Scientist: How can a nanobody grip a site made mostly of loops, where nonpolar side chains mingle with polar groups that must shed water to be buried? The target is a phosphate ABC transporter substrate-binding protein from Zoogloeaceae, possibly one domain of it.

Target sequence: MAIHIVTAEQGHLRQLQRDEAELLFLGRRTTAADGTPVILIDLPAGPIRDRFYLLLTGKNPQQTRAYWSRQVFTGRARPPLEAHSIEQAIEWLLQTPGTVAYLPASNGDARLRVLMRLQ

Starting nanobody: QVQLQQSGGGLVQAGGSLRLSCAASGRTLSLYNMGWFRQAPGKEREFVGGIRSSDGSTTYADSVRGRFTISRDDAKATVYLQMNSLKPEDTAVYYCATAPKFVTDLSFAYAHIWGQGTQVTVSS

Predicted complex (target, then binder):
Amino acid sequence: MAIHIVTAEQGHLRQLQRDEAELLFLGRRTTAADGTPVILIDLPAGPIRDRFYLLLTGKNPQQTRAYWSRQVFTGRARPPLEAHSIEQAIEWLLQTPGTVAYLPASNGDARLRVLMRLQ
Amino acid sequence: QVQLQQSGGGLVQAGGSLRLSCAASGRTLSLYNMGWFRQAPGKEREFVGGIRSSDGSTTYADSVRGRFTISRDDAKATVYLQMNSLKPEDTAVYYCATAPKFVTDLSFAYAHIWGQGTQVTVSS
Repeated sequence: MAIHIVTAEQGHLRQLQRDEAELLFLGRRTTAADGTPVILIDLPAGPIRDRFYLLLTGKNPQQTRAYWSRQVFTGRARPPLEAHSIEQAIEWLLQTPGTVAYLPASNGDARLRVLMRLQ
Repeated sequence: QVQLQQSGGGLVQAGGSLRLSCAASGRTLSLYNMGWFRQAPGKEREFVGGIRSSDGSTTYADSVRGRFTISRDDAKATVYLQMNSLKPEDTAVYYCATAPKFVTDLSFAYAHIWGQGTQVTVSS
């Protein structure tokens, strides 16, 4: 299952490098390399989210949960805001400038721009 | 691109009042919730209060509840922080910031566009 990192077609951000994306989704950065502010959206817990974090960061679900528990406990960062569904994630992407999410490639939408492809 | 321009800070005696302004570009007030945050020297930035785009409802940190009021003027695309009964502990740089309209928690973690900051100094 191929996963794409996406934003709204009208958005400023054109692409992401892998290292940028990893830092963003681990809460180590809040802006892209060009200085563009980014708000991240998570999909619900499940196979798509698990595959995304494994492909991007090399973390399995337990490792991802432990990472965020440490970040939240120490006040260093919070995980991305979780949508209830792929459909809601798309709604949020289109509604709010500066948002970035990940989706299965099969959920492609002409109103969205692909910033990066995972696999 | 969203831009936030702040004004209205300064020096005031304890017990006094100030009003801070945050002028937003374009349709920002219809697309985003707005929040006020502050950072005192040597401390972490903290939430002061916020106002929701959807219904204009407000929420405040306990430390300022009853003393500070957030309002907005849609015609001027501006959000205000009215600060009354000021204390030396309120001395800080104050920031306005945006949060996505769909975020129900206006806390610092989800704010993404920040104003430039305005110094407020409360002397005893």

Colleague: The structures and outcomes here all come from computation rather than measurement. Numbering is sequential along each chain, with no antibody scheme. The starting nanobody, our first parent sequence, has no reliable pose on the target.

Scientist: What do Y32R in its CDR1 loop and Y110L in its CDR3 loop do?

Colleague: They are predicted to be harmful. Two aromatic rings give way to a positive charge and an aliphatic chain, but neither design has dependable contacts to explain the result.

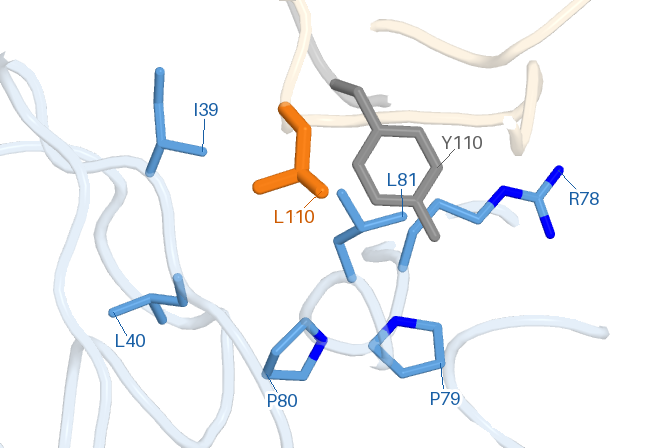
Y110L beside target I39, L40 and R78 to L81, with the old side chain gray, the new one orange and target residues blue. Dashes in these pictures mark polar contacts in a single prediction; the text counts only contacts that most of the models share.

Scientist: And Y32F, with F102L and Y110K in CDR3?

Colleague: That variant underperforms in silico. It sheds a hydroxyl at 32 and rings at 102 and 110, and its placement remains uncertain.

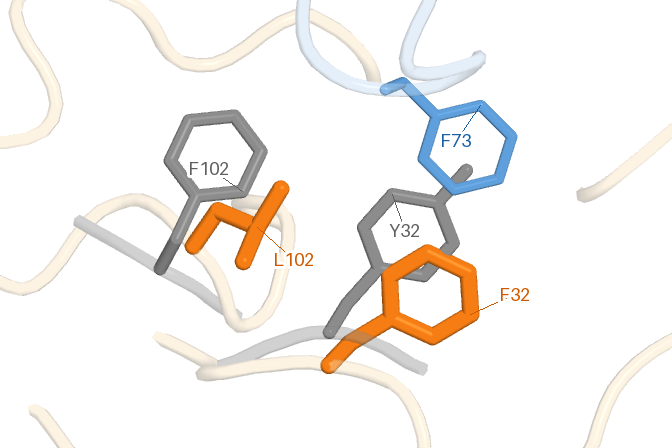
F102L and Y32F with target F73, the old binder laid onto the new pose.

Scientist: What about Y110W and H112D, both in CDR3?

Colleague: The result is a poorer predicted binder. A larger ring and an added negative charge still yield no trustworthy pose.

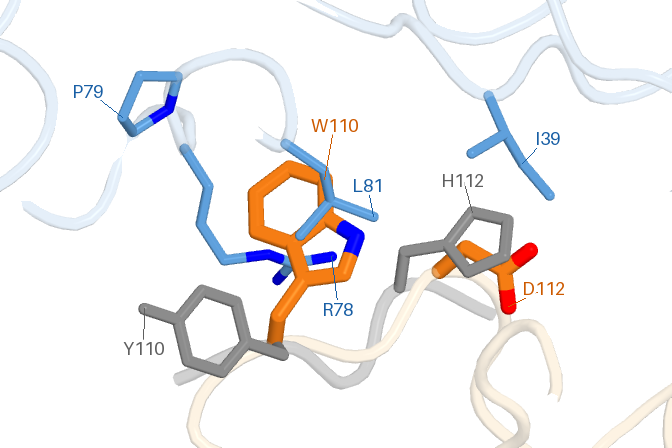
Y110W and H112D with target I39, R78, P79 and L81, the old binder laid onto the new pose.

Scientist: How does L31Y in CDR1 fare alongside F102H?

Colleague: It underperforms in silico, so the start remains the parent sequence. Both positions become more polar, with no settled interface to interpret.

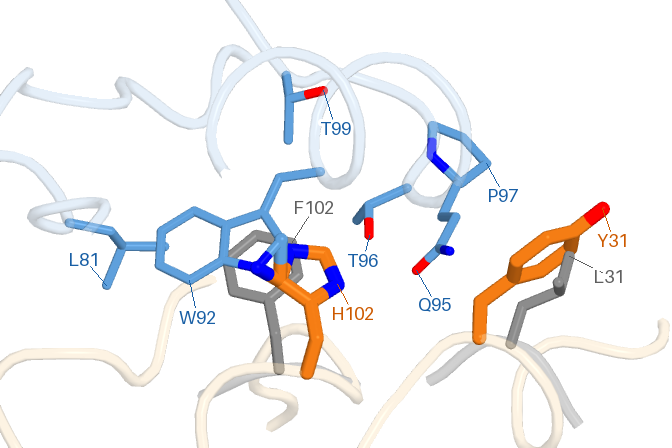
F102H and L31Y near target L81, W92, Q95 to P97 and T99.

Scientist: What comes of A99Q and F108W in CDR3?

Colleague: They make a better predicted binder, which becomes the parent sequence. A credible pose appears, although neither enlarged side chain consistently touches the target. They may shape CDR3 indirectly, and neither can be credited alone.

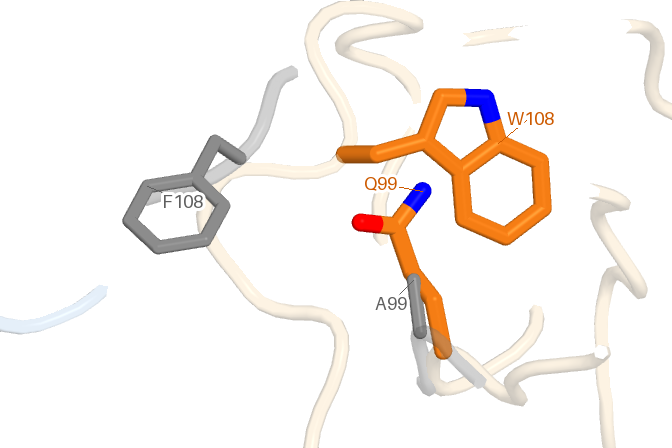
A99Q and F108W, with no target residue close enough to draw.

Scientist: The next trial combines L31I and Y32F with A111I in CDR3. What happens?

Colleague: It outperforms the parent sequence by a wide margin in silico, and all three mutations carry forward. Binder L31 only grazes target Q95 and T96, whereas I31 rests against P97. Binder Y32 meets target T96, while F32 reaches P97 too. Nonpolar packing around that proline ring plausibly helps, though I111, which like the alanine has no lasting target contact, could act indirectly.

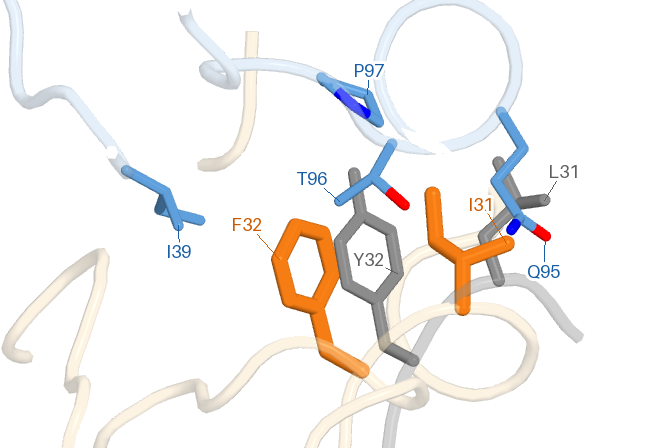
Y32F and L31I near target I39, Q95, T96 and P97.

Scientist: What about V103I and Y110F in CDR3?

Colleague: These are predicted to be very harmful. Binder residue 103 touches target L81 either way. Binder Y110 lies against target R78 and L81 and hydrogen-bonds to the P79 backbone, while F110 contacts just P80 and L81. Losing the hydroxyl is a likely cost, though the bulkier isoleucine may contribute. A new contact between binder F102 and target Q95 does not compensate.

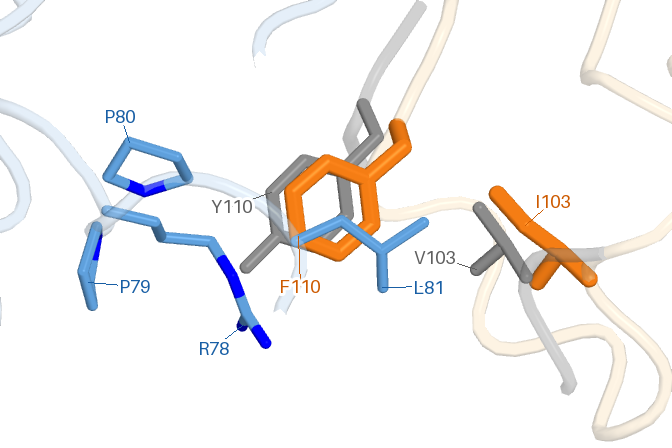
Y110F and V103I beside target R78, P79, P80 and L81.

Scientist: And Y110W with H112D again, on the present parent sequence?

Colleague: That gives a far poorer predicted binder, with no reliable pose. In the parent sequence, Y110 bonds to the target backbone and H112 nestles against target P37, I39 and G98. Tryptophan may not reproduce that bond, and aspartate would bring a charge to a largely nonpolar patch.

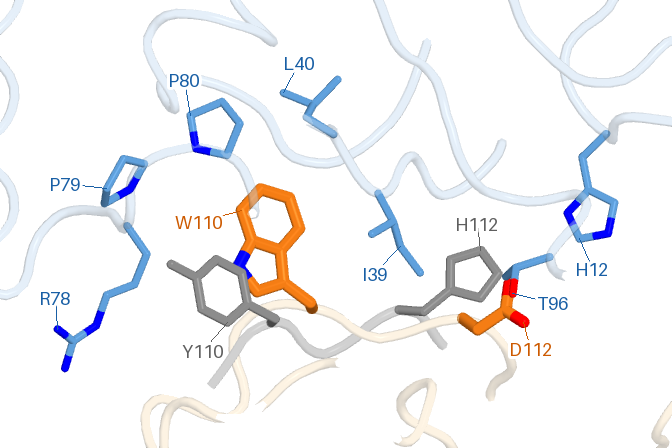
Y110W and H112D with target residues including I39, R78, P79, P80 and T96.

Scientist: What do R27G and the reversion F32Y do in CDR1?

Colleague: Together they are predicted to be helpful, and both enter the parent sequence. Binder position 27 has no stable target contact before or after. Y32 keeps target T96 but gives up P97, binder I31 loosens from P97, and binder F102 leaves T96. Meanwhile binder Y110 gains target P80, and binder H112 gains target V38. The nanobody may be settling toward CDR3, and close packing on P97 appears dispensable. Which mutation drives this is unresolved.

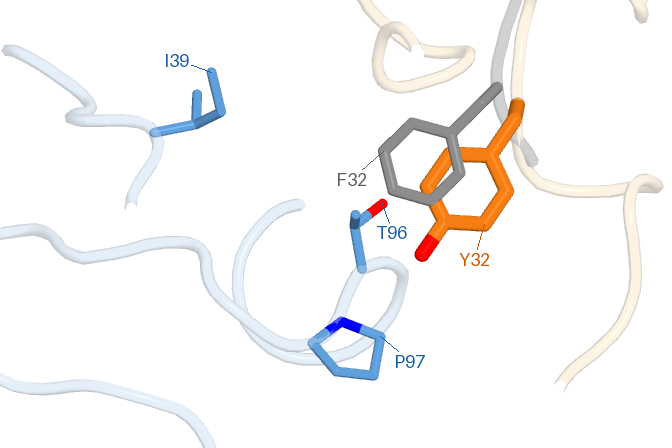
F32Y near target I39, T96 and P97.

Scientist: How about I31L, with P100V and S107R in CDR3?

Colleague: This trial underperforms badly in silico, and the contacts don't explain why. Before and after, binder 31 skims target Q95 to P97, binder 100 sits against I39 and T96, and binder 107 brushes R78. Losing proline's rigidity or placing arginine near arginine could be costly, but both are conjecture.

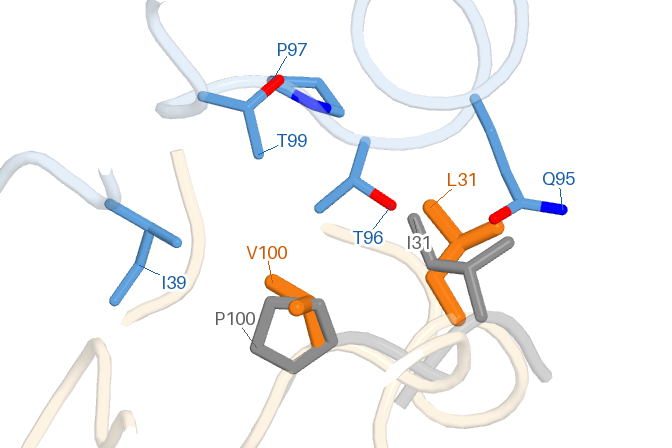
P100V and I31L near target I39, Q95 to P97 and T99.

Scientist: What follows from I31V and Y110G?

Colleague: A much poorer predicted binder, without a dependable pose. Binder I31 has only glancing contacts to lose, but Y110 lies across target R78, P80 and L81 and bonds to P79. Glycine removes that whole side chain and loosens the loop, probably the greater loss.

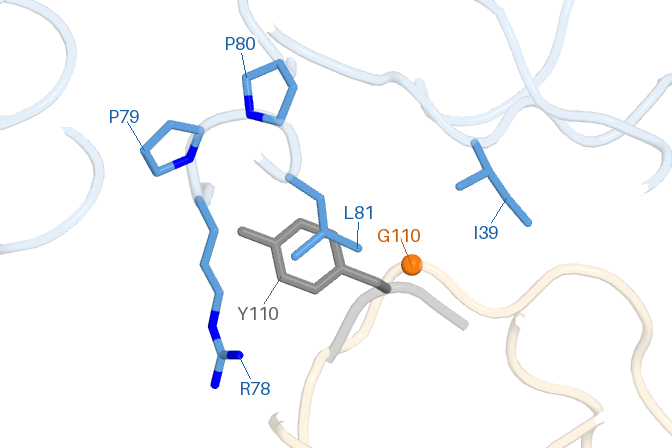
Y110G beside target I39 and R78 to L81.

Scientist: And F102Y with D105P, in CDR3?

Colleague: The pair is predicted to be strongly harmful, and the placement becomes uncertain. Binder F102 ordinarily sits among target L81, W92 and T99, where an added hydroxyl may fit poorly. Binder D105 forms a salt bridge with target R78, which proline cannot make.

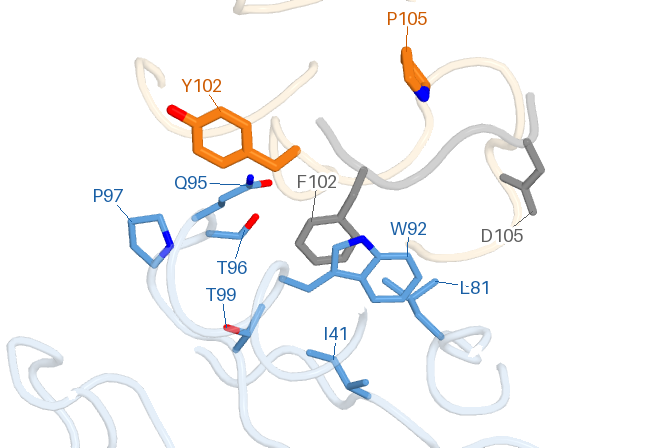
F102Y and D105P with target residues including I41, L81, W92 and T99.

Scientist: What if the mutations are F102P and S107L?

Colleague: The variant greatly underperforms in silico and has no convincing pose. Proline lacks the broad ring that meets target L81 and W92, and it may kink CDR3. Leucine also puts nonpolar bulk where serine just brushes the charged target R78.

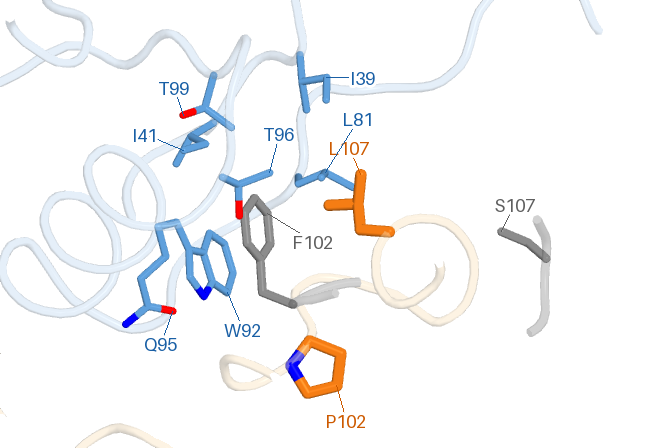
F102P and S107L with target residues including I39, L81, W92 and T99.

Scientist: How do I31L, Y32V and Y110F fare?

Colleague: They produce a far poorer predicted binder whose position is unresolved. Residue 31 has little contact to begin with, but valine may fall short of target T96, which Y32 touches. F110 again lacks the hydroxyl that presumably bonds to target P79.

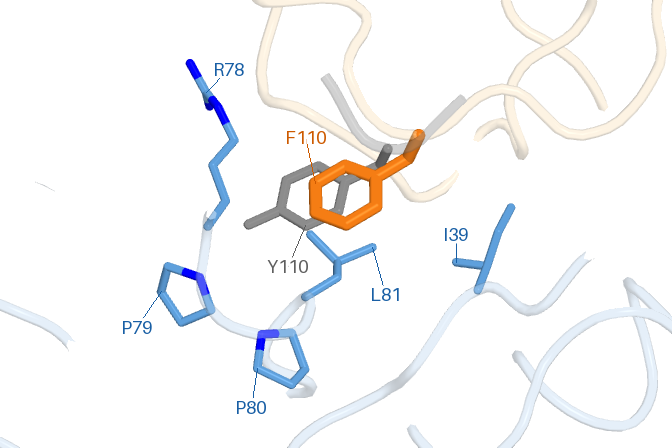
Y110F beside target I39 and R78 to L81.

Scientist: What about Y110L with H112V?

Colleague: That combination is predicted to be very harmful, leaving no clear pose. In the parent sequence, H112 lies against target P37, V38, I39 and G98 and hydrogen-bonds to the P37 backbone, as Y110 does to P79. Aliphatic side chains cannot form such bonds, which suggests that hydrophobicity alone is insufficient here.

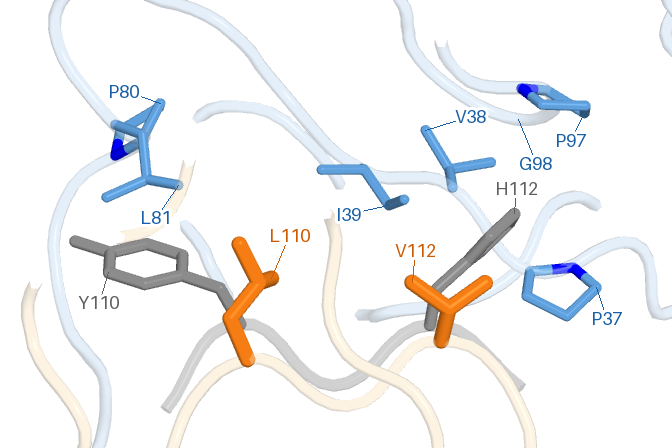
H112V and Y110L near target P37 to I39, P80, L81, P97 and G98.

Scientist: And P100I with D105G?

Colleague: It underperforms severely in silico, and the pose is no longer reliable. Binder P100 rests on target I39 and T96 while restraining the backbone, and D105 pairs with target R78. A floppier CDR3, the missing charge or both may be responsible.

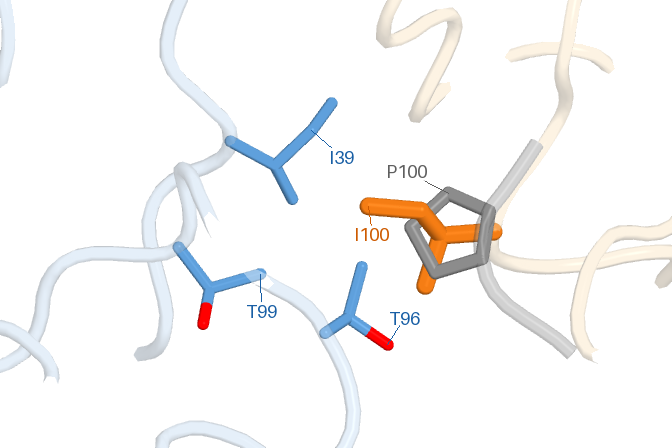
P100I near target I39, T96 and T99, the variant laid onto the earlier design's pose.

Scientist: Which design comes out best overall?

Colleague: The one carrying R27G, L31I, A99Q, F108W and A111I, with Y32 restored. It is a far better predicted binder than the start, although confidence in its modelled interface is only moderate.

Final nanobody: QVQLQQSGGGLVQAGGSLRLSCAASGGTLSIYNMGWFRQAPGKEREFVGGIRSSDGSTTYADSVRGRFTISRDDAKATVYLQMNSLKPEDTAVYYCATQPKFVTDLSWAYIHIWGQGTQVTVSS

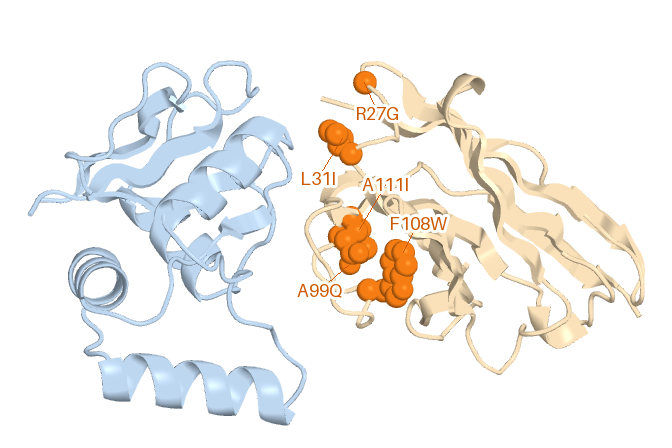
The whole final complex, with the target pale blue, the binder pale orange and side chains that differ from the start as orange spheres.

Scientist: So what does this target want from a binder?

Colleague: The predictions favor an interface carried by CDR3, supported by CDR1's Y32 on target T96. Nonpolar binder residues supply packing: P100 on target I39 and T96, F102 on L81, W92 and T99, V103 on L81, and I113 on P37. Target R78 takes an acidic partner, binder D105, with the small A109 alongside. At binder positions 110 and 112, the favored tyrosine and histidine combine ring packing with hydrogen bonds to the target backbone at P79 and P37.

The predictions argue against replacing those polar rings, the acid, P100 or F102, though each is changed only alongside other mutations. None of the retained mutations is itself a main contact, so the gains may come from how the surrounding loop residues present side chains that the nanobody already has.